# Editing a helical minibinder against a Blattabacterium protein

The target was a nucleotide modification associated domain-containing protein from Blattabacterium, or possibly one domain of it: MNHISIDFLMRKCEELFKEKLKVYDLSWKEIKISSIIDQIFIKVIRIKNIQERGFQEVEDEKVIDTFIDVINYIVITLIKLNIDFKKKISHSEVMNIYIQKFDKLKELYDDNNQKESISIENLLEEILYLKQKKTKILYKKLENICLKMLNMTIFLLMKNIPKKIN

The starting design was a 65-residue minibinder: MEEEVKELAEEYVRNKGNEEKLKEIAKRLQKLAKFIKDEFFKDLATTLAKEAYDELRALRRRKRR

Backbone model:
Amino acid sequence: MNHISIDFLMRKCEELFKEKLKVYDLSWKEIKISSIIDQIFIKVIRIKNIQERGFQEVEDEKVIDTFIDVINYIVITLIKLNIDFKKKISHSEVMNIYIQKFDKLKELYDDNNQKESISIENLLEEILYLKQKKTKILYKKLENICLKMLNMTIFLLMKNIPKKIN
Amino acid sequence: MEEEVKELAEEYVRNKGNEEKLKEIAKRLQKLAKFIKDEFFKDLATTLAKEAYDELRALRRRKRR
């Protein structure tokens, strides 16, 4: 693993988020967190299925793009947990919160995240827990699980980076 | 349209091994993705359509082998 690679991927996630913010504004503002969790689930299932099918076609690009989508949807969830959207909020304020969440996660990412317990199946287990408990889960616990999922997703992405894209 | 995308997601899961059903599901999702303007649900329909087509392709390769 290369430290430059994680910075590069985080910039790609940020650039995509900025682009979508320009085109779609805060479109996710009105989307229920439970619906965002359902979308994360579908994306992670797709990653698992692509890897299980093992086709050599555009497999690597599909996986990376899907991981980036998952990362940004988790961050959107974290933003929604930390903002009162009944107040007017600027794109600049949203970007500041986005960067703050990523900087905090970058600080938590280290060589210890290479422990063998992080798998796509473990990530799915966390997502399924949220899907089953969404109305019964404390706000702070929901945030902590999302941070755990984000860390797991970044680790899995870094593990699956094809050398050809560099 | 949003509810139809969710229903088709459930149909995909139930019919994962059925070539004819997957083809129908994928075509319907692709059509919905063209007309949905909401970024979130357009992405959901697009993702499911891609997954259904990929599974359909995998089924066809297994039958040829």

The site was mostly helical. Target Ile31, Ile36 and Tyr73 formed a hydrophobic patch near Ser35 and Gln39, followed by Ile42 and a basic stretch of Lys43, Arg46 and Arg53. The binder's third helix lay along this surface.

All structures and binding outcomes here were predicted by computation, and none was measured. Each round was compared with the parent sequence, the best design up to that point.

## The Ile31 patch

Round 1 combined Phe41Met and Arg57Met, at opposite ends of the third helix, and the modelled interface deteriorated sharply. Binder Phe41 had only grazed target Ile31, while Arg57 had formed a salt bridge with target Glu57. The variant had no reliable pose, and either edit could have been responsible.

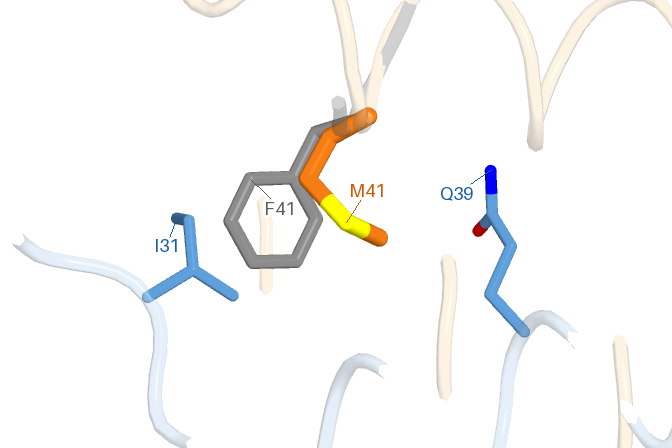
Phe41Met overlaid on the parent's pose near target Ile31 and Gln39, with the old side chain gray, the new one orange and target residues blue. Throughout, dashed lines are the polar contacts of just the one model drawn; the text follows the consensus of the predictions, so the two can differ.

Round 2, Phe40Ser, underperformed badly in silico. The binder's phenyl ring had packed against target Ile31, Ser35, Ile36, Gln39 and Tyr73. With serine, no convincing placement was found, probably because a small polar side chain could not cover that patch.

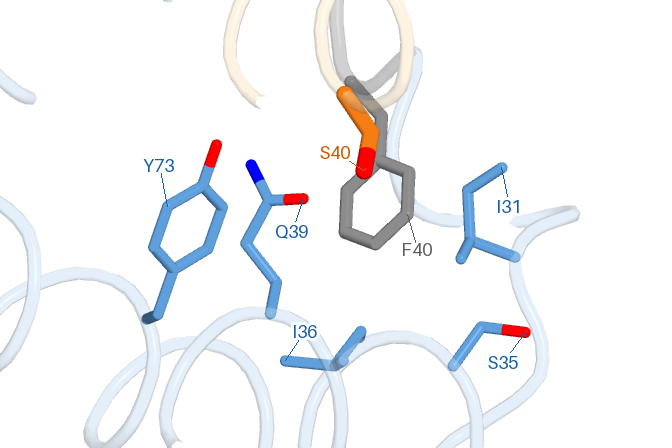
Phe40Ser overlaid on the parent's pose, with target Ile31, Ser35, Ile36, Gln39 and Tyr73.

In round 3, Phe40Thr with Thr47Trp also fell far below the parent sequence in silico. The pair removed the same ring and replaced binder Thr47, a hydrogen-bond partner of target Lys43, with a bulky indole. The pose became uncertain. Losing the ring may have sufficed, although the edits were not separated.

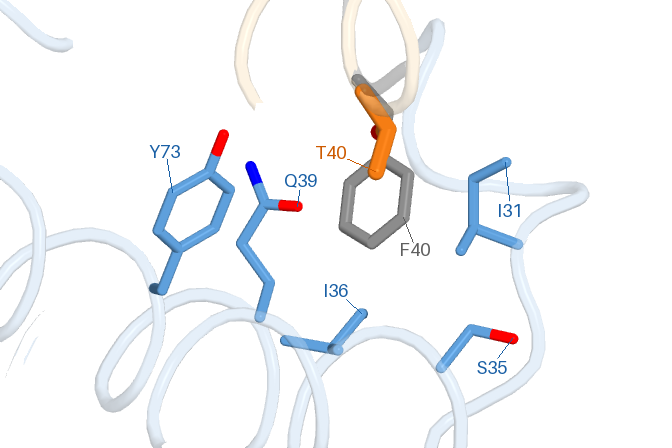
Phe40Thr overlaid on the parent's pose, with target Ile31, Ser35, Ile36, Gln39 and Tyr73.

## Around Ser35, Ile42 and Arg46

Round 4 paired Lys6Arg with Leu48Pro and left the modelled interface about level. On the binder's first helix, Lys6 had scarcely reached target Ser35, whereas arginine hydrogen-bonded to it and formed a salt bridge with target Asp38. Pro48 packed on target Ile42 as leucine had. However, binder Leu44 lost Ile42, and binder Asp54 and Glu55 lost their salt bridges to target Arg53. Gains and losses may have cancelled, and neither edit was kept.

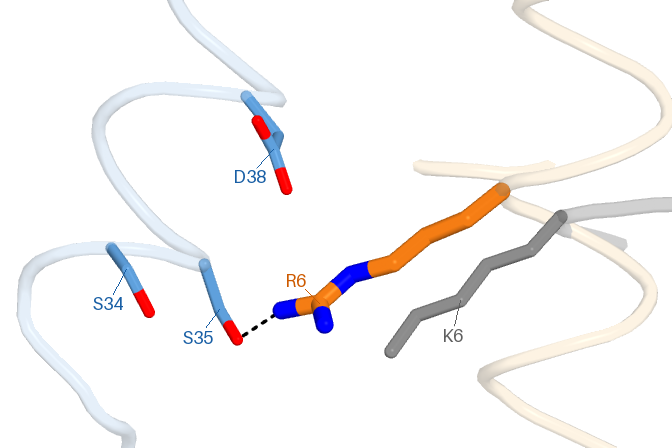
Lys6Arg beside target Ser34, Ser35 and Asp38.

With Thr47Tyr in round 5, the modelled interface deteriorated greatly. Threonine's hydrogen bond to target Lys43 gave way to a complex that could not be placed with confidence. This central position seemed to suit a compact hydroxyl-bearing side chain, with little room for a ring.

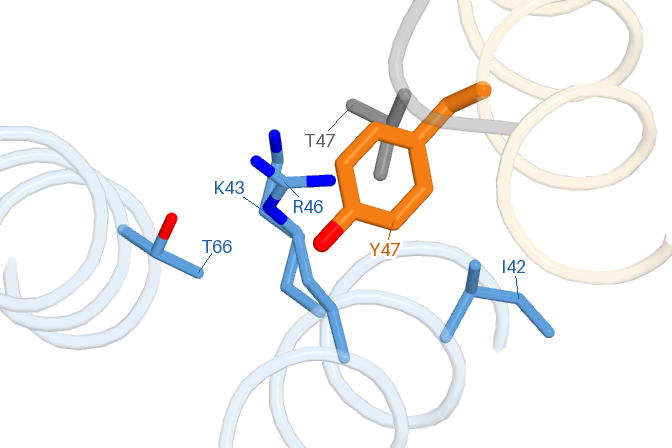
Thr47Tyr among target Ile42, Lys43, Arg46 and Thr66.

Round 6 introduced Lys16Gln and Glu51Gln, which together underperformed by a wide margin in silico. Lys16, in a binder loop, had only brushed target Asn49. Binder Glu51 had hydrogen-bonded to Asn49 and formed salt bridges with target Arg46 and Arg53. Glutamine could not supply that charge, but the lack of a dependable pose could not be assigned to either edit.

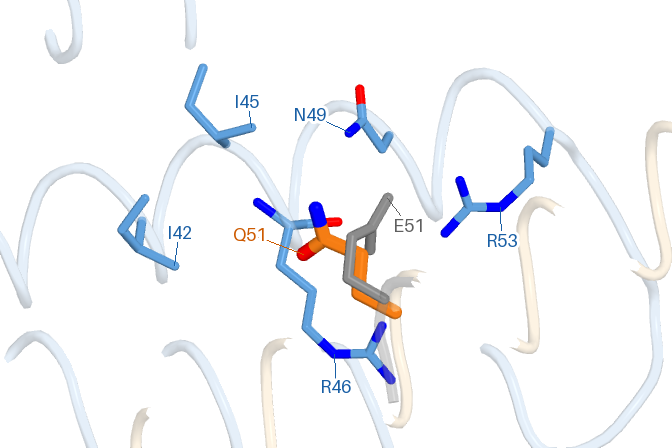
Glu51Gln overlaid on the parent's pose, with target Ile42, Ile45, Arg46, Asn49 and Arg53.

Round 7, Phe41Tyr with Leu48Pro, outperformed the parent sequence in silico and replaced it. Binder Tyr41 packed against target Ile31, which phenylalanine had hardly touched. Pro48 stayed on target Ile42, and binder Thr47 joined it there as Leu44 lost contact. Since proline had also appeared in the neutral round 4, tyrosine was the likelier contributor, though it was never tested alone.

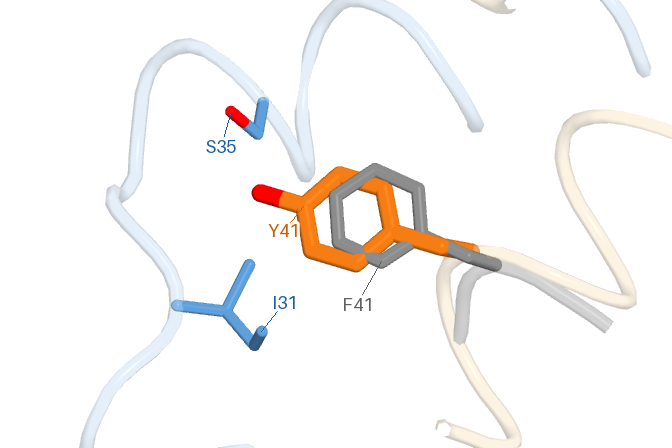
Phe41Tyr beside target Ile31 and Ser35.

The modelled interface improved in round 8 with Lys6His, which was carried forward. In the new parent sequence, binder Lys6 had hydrogen-bonded to target Ser35. Histidine hydrogen-bonded to both Ser35 and Asp38 and packed against them, while binder Tyr41 gained a hydrogen bond to Ser35. A compact polar ring plausibly fitted this edge better than a flexible lysine.

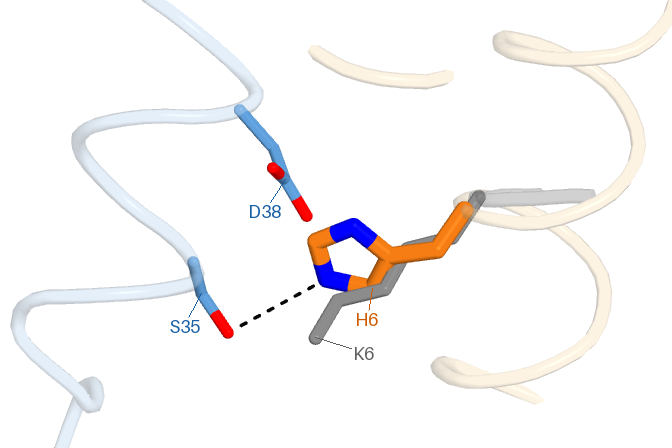
Lys6His against target Ser35 and Asp38.

Round 9 tried His6Ser and Thr47Ala, and the variant underperformed heavily in silico. Serine lacked the ring that had rested on target Ser35 and Asp38. Alanine lacked the hydroxyl and branching with which threonine had hydrogen-bonded to target Lys43 and packed on Ile42, Lys43 and Arg46. No trustworthy pose emerged, and either truncation might have explained that.

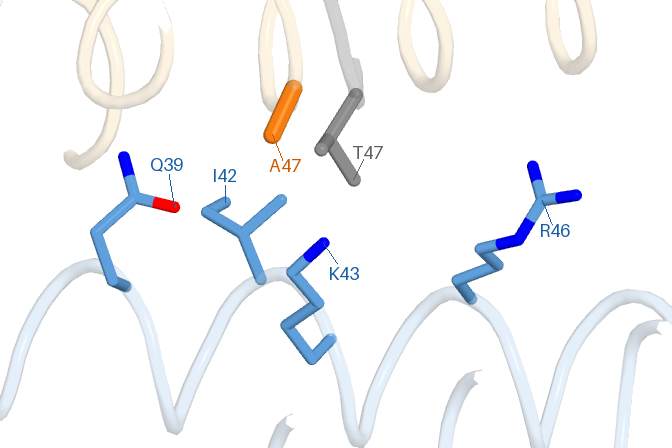
Thr47Ala near target Gln39, Ile42, Lys43 and Arg46.

## The charged margins

After Glu10Gln and Glu39Asn in round 10, the modelled interface deteriorated severely. Binder Glu10 had formed a salt bridge with target Lys131, despite lying near the like-charged Asp38, and binder Glu39 had paired with target Lys20 and packed on Tyr24. The binder adopted a different pose, in which Gln10 merely skimmed target Lys131 and Gln132 and Asn39 held no steady contact. One or both charges may have helped orient it.

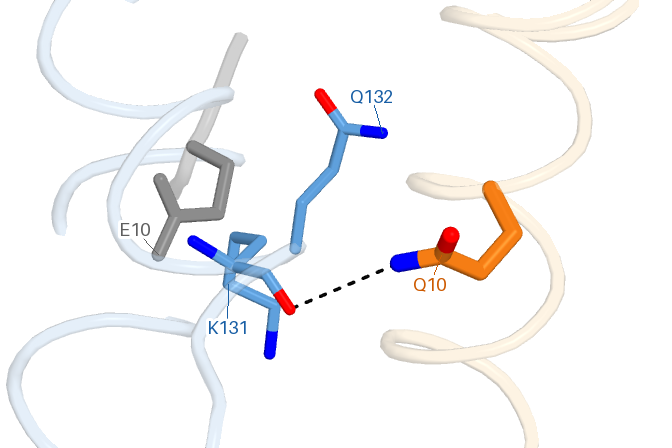
Glu10Gln near target Lys131 and Gln132, with the parent binder overlaid on the new pose.

Round 11, Glu39Asp with Glu51Ile, roughly matched the parent sequence in silico and was not retained. The shorter Asp39 preserved the salt bridge to target Lys20 and the packing on Tyr24. Ile51 still packed on target Arg46 but gave up glutamate's salt bridges and its hydrogen bond to Asn49. Binder Tyr12 and Val13 gained packing on target Ile42, perhaps compensating. Lost charge at position 51 was therefore an incomplete explanation for round 6.

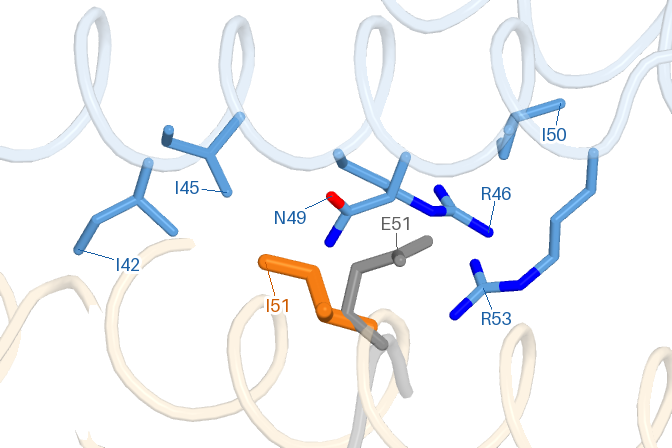
Glu51Ile among target Ile42, Ile45, Arg46, Asn49, Ile50 and Arg53.

## The first helix and the hydrophobic core of the site

Tyr12Asn and Val13Trp, in round 12, underperformed greatly in silico. On the first helix, Tyr12 had hydrogen-bonded to target Asn49 and Val13 had packed on target Phe41. Neither replacement kept a stable contact, and binder His6 lost target Ser35. Shortening one side chain while enlarging its neighbour may have unseated this helix.

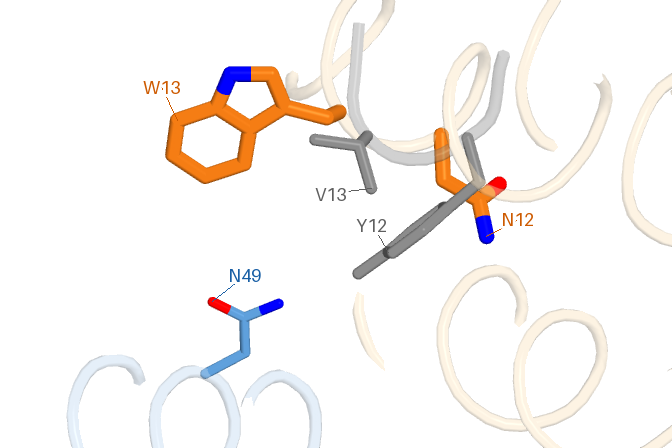
Tyr12Asn and Val13Trp near target Asn49, with the parent binder overlaid on the new pose.

Round 13 brought Phe35Met and Pro48Val, and the modelled interface improved, making this the parent sequence. Binder position 35, on the second helix, had no lasting target contact before or after. Val48 packed on target Ile42 as proline had, while binder Leu44 regained Ile42 and Glu55 regained its salt bridge to target Arg53. Both contacts had vanished each time proline was introduced, so restoring a backbone NH may have regularized the third helix. A contribution from Met35 remained possible.

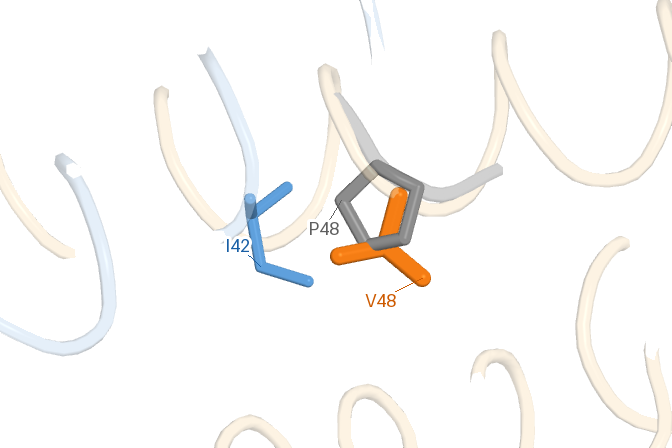
Pro48Val against target Ile42.

In round 14, Val13Ala with Phe40Tyr underperformed markedly in silico. Binder Ala13 lost valine's faint contact with target Phe41 and Ile42. Tyr40 still packed on target Ile31, Ser35 and Gln39 and hydrogen-bonded to the Ser35 backbone, but it no longer packed on Ile36 or Tyr73. The hydroxyl may have displaced the ring, although Ala13 could have shared the blame.

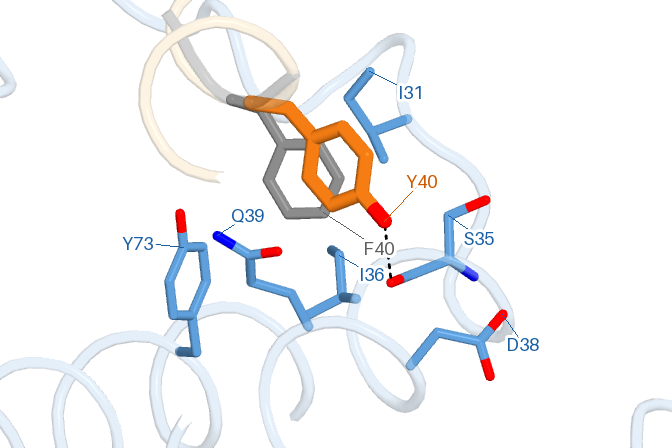
Phe40Tyr among target Ile31, Ser35, Ile36, Asp38, Gln39 and Tyr73.

The modelled interface deteriorated steeply with Val13Met and Val48Phe in round 15. Binder Met13 found no consistent partner, and Phe48 stayed on target Ile42. Binder Ala9, however, lost Ile42, and Tyr12 and Lys16 lost their hydrogen bonds to target Asn49. Extra bulk at either position may have pushed the first helix away.

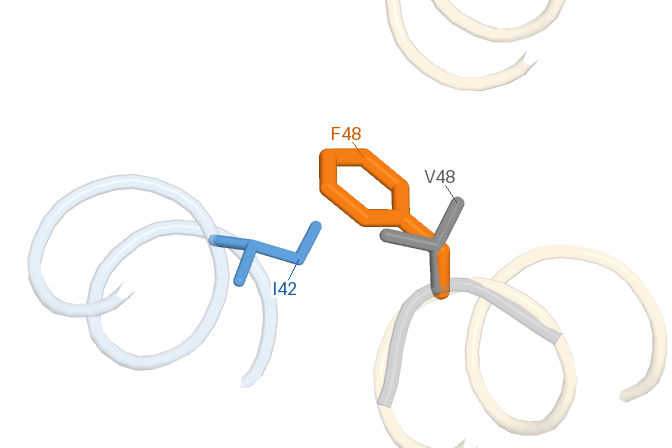
Val48Phe against target Ile42.

Round 16, Lys16Tyr with Thr47Glu, underperformed substantially in silico. The pose shifted, and binder Tyr16 traded lysine's hydrogen bond to target Asn49 for a glancing contact with Ile45. Glu47 only grazed target Lys43 and Arg46, losing threonine's hydrogen bond and its packing on Ile42. Complementary charge apparently did not replace a close fit, though the edits were again tested together.

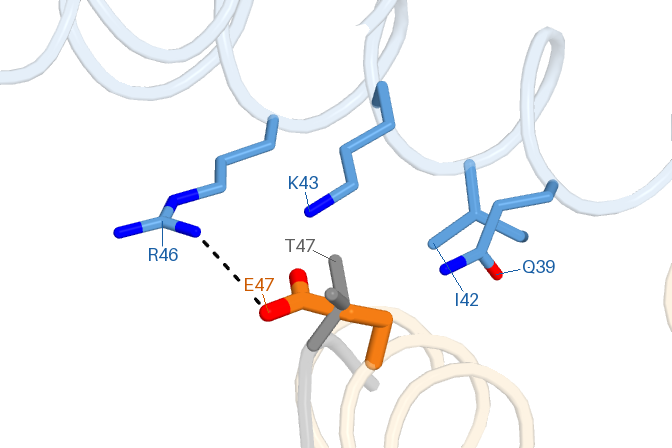
Thr47Glu near target Gln39, Ile42, Lys43 and Arg46.

## The whole interface

The best design came from round 13 and carried Lys6His, Phe35Met, Phe41Tyr and Leu48Val. It far outperformed the start in silico, with a confidently predicted interface.

Its sequence was: MEEEVHELAEEYVRNKGNEEKLKEIAKRLQKLAKMIKDEFYKDLATTVAKEAYDELRALRRRKRR

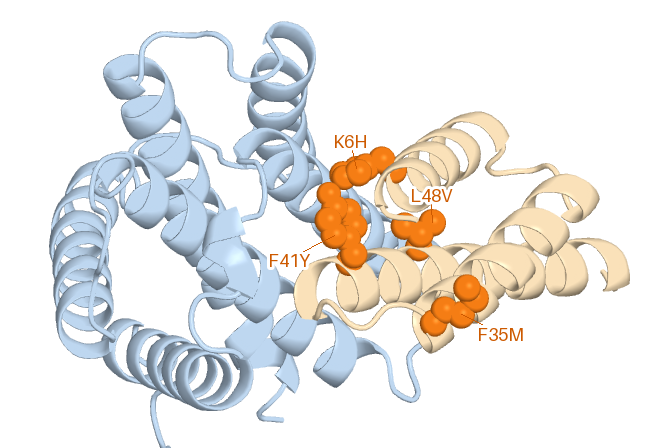
The final complex, with the target pale blue, the binder pale orange and side chains that differ from the start as orange spheres.

The predictions favored a third helix anchored by binder Phe40 on target Ile31, Ile36 and Tyr73, with a compact Thr47 against target Ile42 and Lys43. They also favored aliphatic residues at binder positions 44 and 48 over Ile42, and the polar rings of His6 and Tyr41 at target Ser35, with His6 reaching Asp38.

Around these, the preferred models kept an acid at binder position 39 for target Lys20, and binder Asp43 bonded to target Gln39, Lys43 and Tyr73. Binder Glu51, Asp54 and Glu55 faced the target's Arg46 and Arg53 stretch, though position 51 tolerated isoleucine in one pairing. Binder Tyr12 and Lys16 held target Asn49.

The clearest changes to avoid, on these predictions, were a small polar residue at binder position 40 and a large ring at 47. Paired edits also argued, less directly, against other replacements at either position, against changing Val13 or placing an aromatic at 48, and against neutralizing Glu10 and Glu39 together.